Side-chain changes in a minibinder against a Leptospira anti-anti-sigma factor

A helical glycine, offering no side chain, lay amid the serines, valines and leucines of the site addressed on the target, an anti-anti-sigma factor from Leptospira. All structures were computed, and each outcome reflected a prediction about the interface rather than a measured affinity.

Target sequence: MVFNEKVYISLKLNDLTLEHEEFRIFLNSFLEKNPTCIVLDFSDIEVISSVSLGVLVSFANRVRSLGINVETVNVSNRLKQILKLVSLDRVFGTL

Starting 63-residue binder: MTKEEIKEFVRELAEFWIEQVLEEDDEETRELLRRMIPVMKEIEERYGIDFSDLIERVKRVLA

Structure prediction before any mutation:
Amino acid sequence: MVFNEKVYISLKLNDLTLEHEEFRIFLNSFLEKNPTCIVLDFSDIEVISSVSLGVLVSFANRVRSLGINVETVNVSNRLKQILKLVSLDRVFGTL
Amino acid sequence: MTKEEIKEFVRELAEFWIEQVLEEDDEETRELLRRMIPVMKEIEERYGIDFSDLIERVKRVLA
Repeated sequence: MVFNEKVYISLKLNDLTLEHEEFRIFLNSFLEKNPTCIVLDFSDIEVISSVSLGVLVSFANRVRSLGINVETVNVSNRLKQILKLVSLDRVFGTL
Repeated sequence: MTKEEIKEFVRELAEFWIEQVLEEDDEETRELLRRMIPVMKEIEERYGIDFSDLIERVKRVLA
């Protein structure tokens, strides 16, 4: 049994073009690795649609409710401003 | 972001979670939607955007 795994999700532009349900399924597939921490990597993302952001926030909340840590890396200044605008910056950990 | 971009971004985000609550009513999504009300009110004050119809719709969904 695998445990204590920090699982990285490298968000790509193609992932953000998925229908919201397909994107949700994609994200949830990483939970099959039995992670102790999910790391969302935004290095390829400068802008995000409101729907894609909604899916990510819902995912992060669900993951935390399961006792799994959520961290983010490589969040651009522009994306930080959007997250602060809608008061969602703390959902993804310390930015 | 321009005033109009902020208005549309916030509207689309709230409408997404409204749809999620209407399709599958779970408490986590309801809490996210509930938190949007003070967010929308702060944005109304700061940017002079009118979210009164959207706020009322959110309140009806959460009722």

The binder's first helix laid Phe16 and Trp17 against that glycine, target Gly54, while its second helix reached target Val57, Leu85 and Val86. Each trial made two changes to the best binder so far, called the template, so neither change was tested alone.

In the first trial, changing phenylalanine 9 to aspartate and isoleucine 43 to leucine seemed to hurt predicted binding severely. Binder Phe9 had rested on target Ser49, Ser50, Leu53, Ile82 and Val86, and binder Ile43 on target Leu85. No reliable complex emerged, plausibly because a carboxylate is costly to bury among hydrophobic residues.

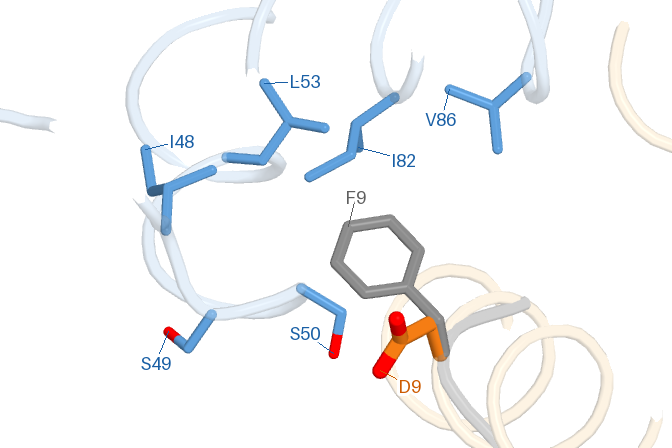
Phenylalanine 9 to aspartate near target Leu53, Ile82 and Val86, overlaid on the earlier pose, with the old side chain gray, the new orange and target residues blue. These views use one predicted model apiece and draw its polar contacts as dashes; the text goes by what most predictions agree on, which may be fewer bonds.

Were the binder to take on phenylalanine 9 to aspartate with tyrosine 47 to phenylalanine, the predicted result would be a large loss of binding. Binder Tyr47 had only grazed target Leu85. Placement was again uncertain, casting suspicion on the shared aspartate.

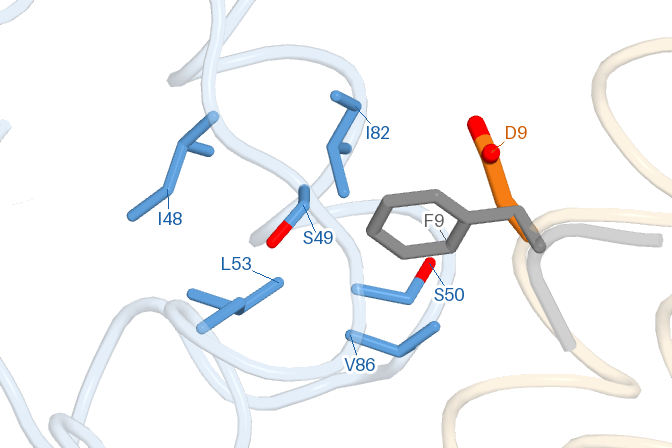
Phenylalanine 9 to aspartate beside target Ser49, Ser50, Leu53 and Val86.

The third trial changed leucine 13 to histidine and tryptophan 17 to threonine. What followed for modelled binding was severe impairment. The leucine had touched target Ser50 and Val86, while the tryptophan covered target Gly54, Val57 and Leu88 and hydrogen-bonded to Ser58. The variant found no convincing position, perhaps for want of nonpolar surface.

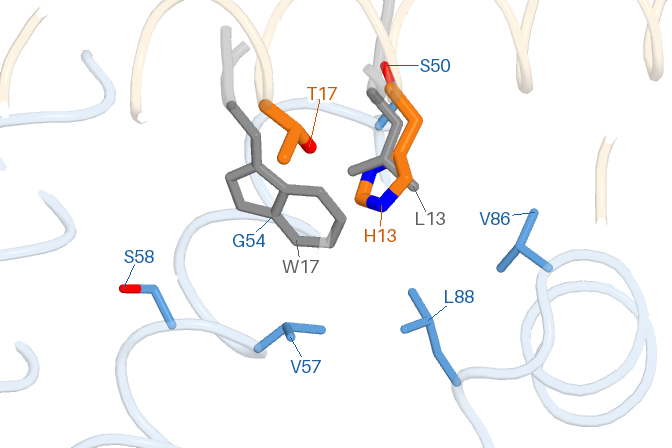
Leucine 13 to histidine and tryptophan 17 to threonine near target Ser50, Gly54 and Val57.

Changing leucine 32 to asparagine and methionine 36 to glutamine seemed to help predicted binding. On the binder's second helix, position 32 traded packing against target Val57 for a hydrogen bond to target Asn61, which also bonded to binder Arg35. Position 36 made no lasting contact in either form. The polar pairing may have outweighed some lost packing on target Ile82 and Val86. This variant became the template.

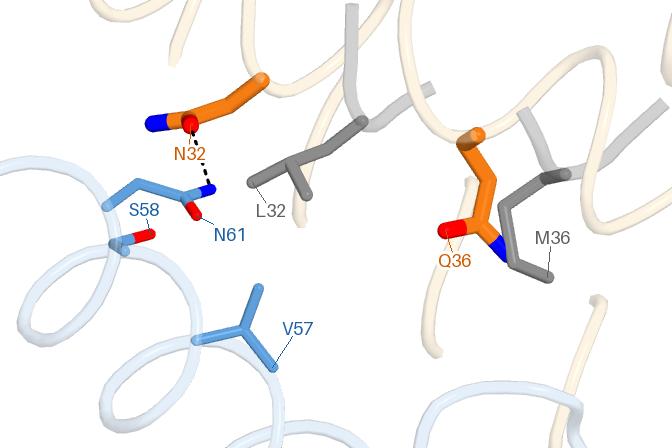
Leucine 32 to asparagine and methionine 36 to glutamine, with target Val57, Ser58 and Asn61.

Were this template to take on glutamate 12 to aspartate and arginine 46 to glutamate, the expected result would be much weaker binding. Binder Glu12 had hydrogen-bonded to target Ser50, which the shorter aspartate scarcely reached. Replacing binder Arg46 removed hydrogen bonds to target Ser87 and the backbone of target Lys84.

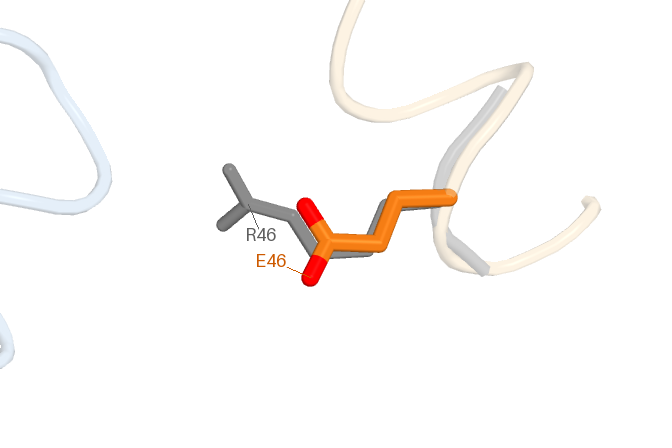
Arginine 46 to glutamate, with the earlier binder overlaid on the new pose.

The sixth trial changed asparagine 32 to phenylalanine and arginine 46 to alanine, and predicted binding fell steeply. The ring settled against target Val57 and Leu88 but forfeited the hydrogen bond to Asn61, while alanine lost the arginine's bonds. Added hydrophobic contact apparently could not compensate.

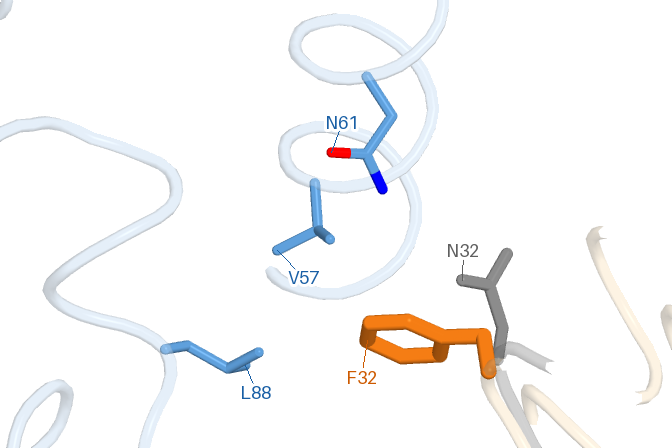
Asparagine 32 to phenylalanine, overlaid near target Val57, Asn61 and Leu88.

The changes of arginine 35 to lysine and glutamate 42 to aspartate seemed to hurt modelled binding. Both preserved charge, yet their respective hydrogen bonds to target Asn61 and Ser87 disappeared, as did the bond from binder Asn32. Charge alone therefore appeared insufficient without suitable reach and geometry.

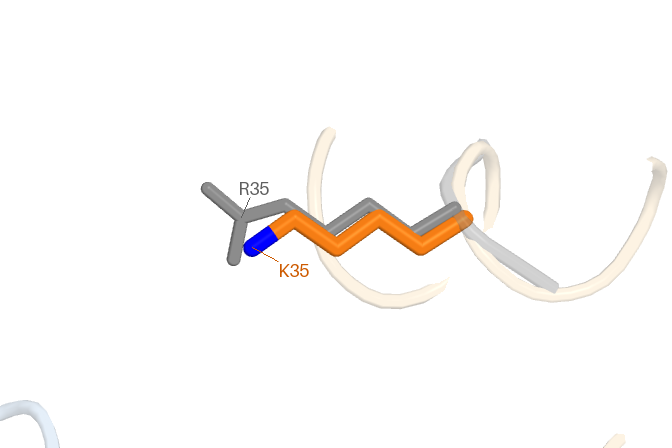
Arginine 35 to lysine, with the earlier binder superimposed on the new pose.

Were the binder to adopt glutamine 20 to asparagine and glutamate 28 to aspartate, a loss of binding would be predicted. Position 20 merely exchanged a glancing contact with target His20 for one with Ser58. Shortening binder Glu28 broke its salt bridge to target Arg62, a likelier cause, although binder Arg35 also left target Asn61.

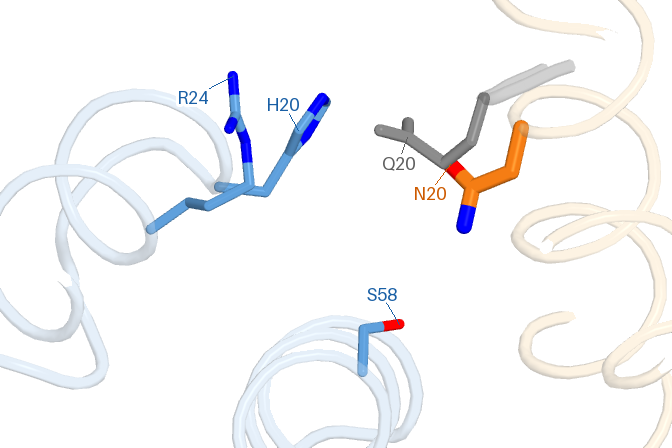
Glutamine 20 to asparagine near target His20, Arg24 and Ser58.

The ninth trial changed phenylalanine 16 to lysine and arginine 35 to tyrosine. What followed was a large predicted impairment, with no dependable bound arrangement. Binder Phe16 had covered target His20, Val51, Gly54 and Val55, a patch probably ill suited to a flexible, charged chain. The arginine that had bonded to target Asn61 was also gone.

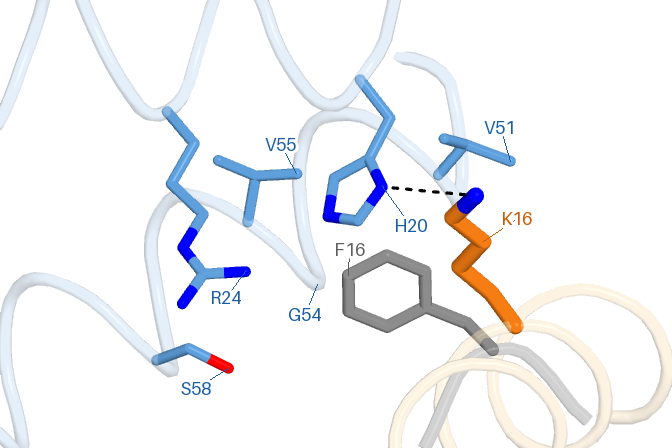
Phenylalanine 16 to lysine near target His20, Val51, Gly54 and Val55.

Changing phenylalanine 9 to asparagine and phenylalanine 16 to histidine seemed to hurt computed binding badly. The two rings had occupied neighbouring patches around target Leu53 and Gly54. With both positions more polar, the binder could not be placed confidently, suggesting that hydrophobic burial had anchored its first helix.

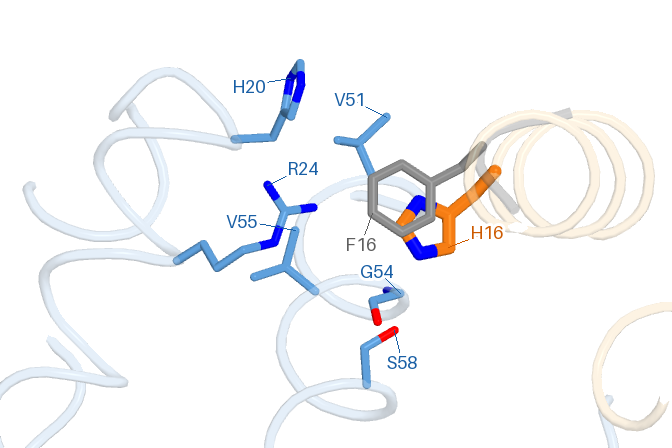
Phenylalanine 16 to histidine beside target His20, Val51 and Gly54.

Were the binder to take on isoleucine 6 to leucine and arginine 57 to glutamate, the predicted result would be an improvement in binding. Leucine lay against target Leu85 as isoleucine had, and binder position 57, on the third helix, held no stable target contact before or after. The contacts did not explain the gain. Both changes entered the template.

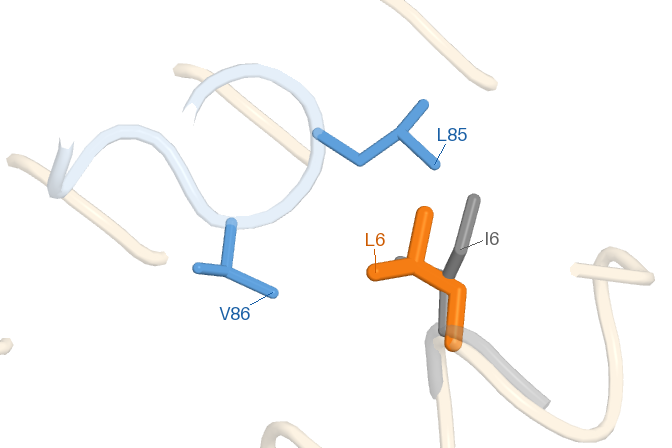
Isoleucine 6 to leucine near target Leu85 and Val86.

The twelfth trial changed leucine 6 to lysine and phenylalanine 16 to methionine, and modelled binding suffered greatly. Lysine still leaned on target Leu85, but methionine kept only target Val51 and Gly54, losing His20 and Val55. A narrow chain presumably covered this surface less well than a flat ring. Bonds to target Asn61 and Arg62 were also lost elsewhere.

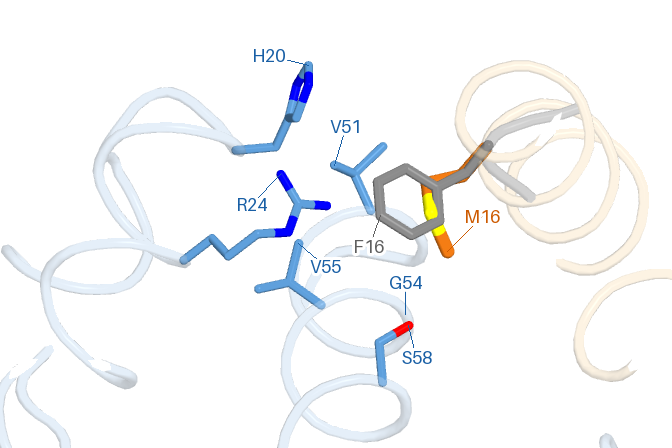
Phenylalanine 16 to methionine near target His20, Val51, Gly54 and Val55.

Changing glutamate 12 to aspartate and threonine 29 to leucine seemed to hurt predicted binding severely. Binder position 29 never steadily engaged the target, whereas aspartate again lost the hydrogen bond to target Ser50. The repetition suggested that glutamate's extra methylene supplied necessary reach.

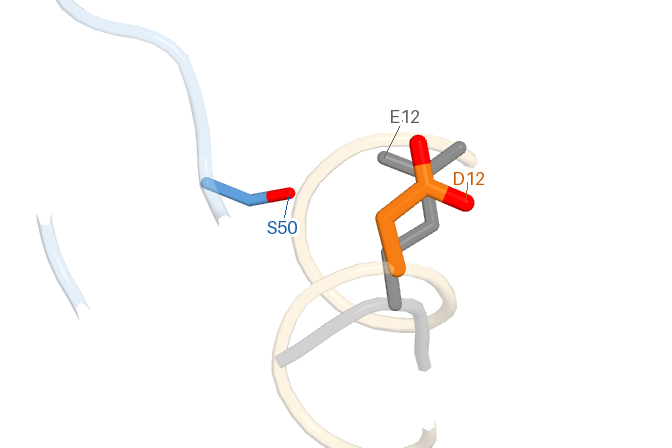
Glutamate 12 to aspartate beside target Ser50.

Were the binder to adopt methionine 1 to tryptophan and arginine 35 to asparagine, weaker binding would be expected. The terminal tryptophan kept contact with target Leu85 and added Ile82, but asparagine only brushed target Asn61. Losing the arginine's hydrogen bond and packing may have outweighed that addition.

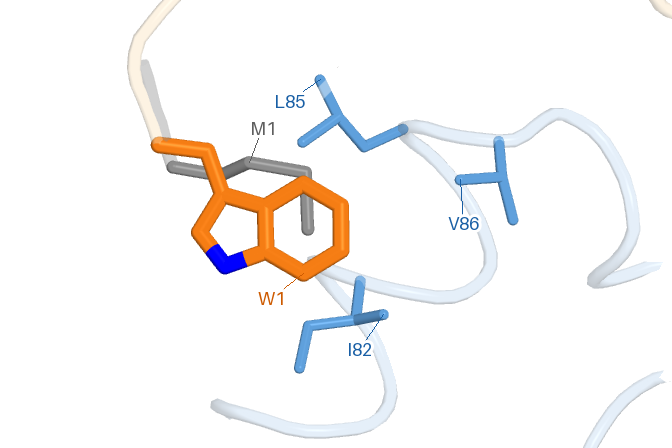
Methionine 1 to tryptophan near target Ile82, Leu85 and Val86.

The fifteenth trial changed tryptophan 17 to phenylalanine and arginine 35 to isoleucine. What followed for predicted binding was severe impairment. The smaller ring retained target Gly54 and Val57 but lost Ser58, and the isoleucine side chain could not hydrogen-bond to target Asn61. Either loss could have contributed.

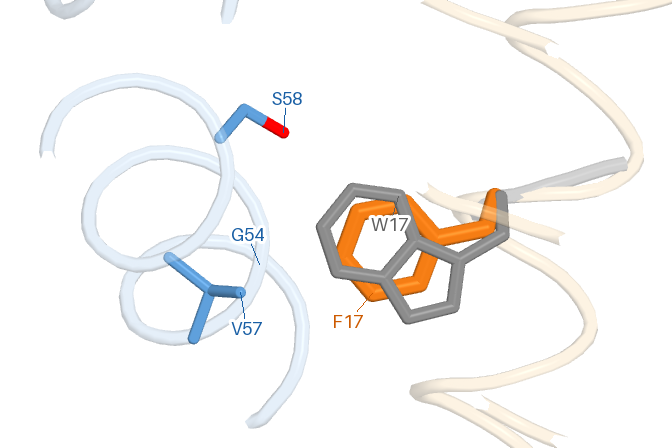
Tryptophan 17 to phenylalanine near target Gly54, Val57 and Ser58.

Changing valine 10 to phenylalanine and asparagine 32 to arginine seemed to hurt modelled binding greatly. Phenylalanine gained contact with target Val86, but arginine merely skimmed target Val57, Asn61, Leu88 and Val91. Target Asn61 lost its hydrogen bonds to binder positions 32 and 35, and target Arg62 its salt bridge, perhaps because the bulkier residues shifted the binder.

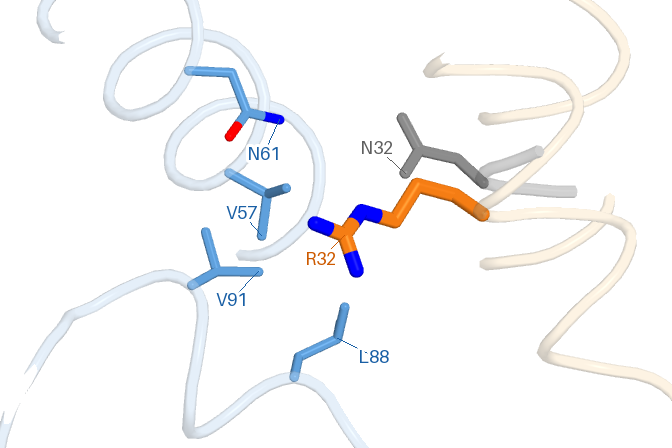
Asparagine 32 to arginine, overlaid near target Val57, Asn61, Leu88 and Val91.

The best design came from the eleventh trial and was predicted to bind far better than the start, with a confidently modelled interface. It carried isoleucine 6 to leucine, leucine 32 to asparagine, methionine 36 to glutamine and arginine 57 to glutamate.

Final sequence: MTKEELKEFVRELAEFWIEQVLEEDDEETRENLRRQIPVMKEIEERYGIDFSDLIEEVKRVLA

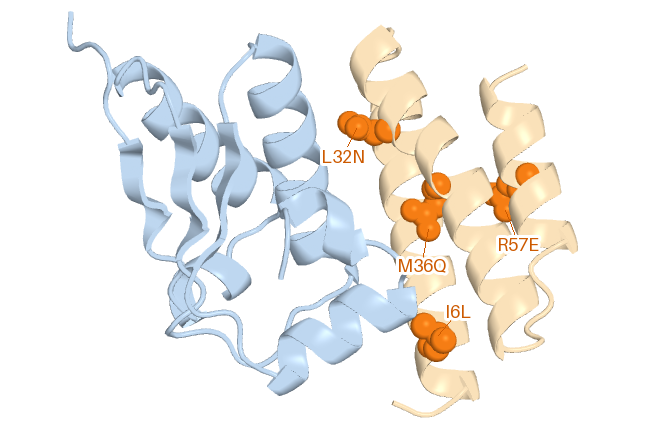
The final complex, with the target pale blue, the binder pale orange and side chains differing from the start as orange spheres.

The predictions favored large hydrophobic rings on the binder's first helix: Phe9 against target Leu53 and Val86, and binder Phe16 and Trp17 over target Gly54, whose missing side chain probably left them room. Binder Leu6, Leu13 and Ile43 added nonpolar packing. Around this centre, the favored binder residues were polar and of suitable length, with Glu12 reaching target Ser50, Glu28 pairing with target Arg62, and Asn32 and Arg35 sharing target Asn61. Within the limits of paired changes, the predictions argued against polar or smaller replacements for the rings, shortened glutamates, bulk at binder position 32, and removal of binder Arg35 or Arg46.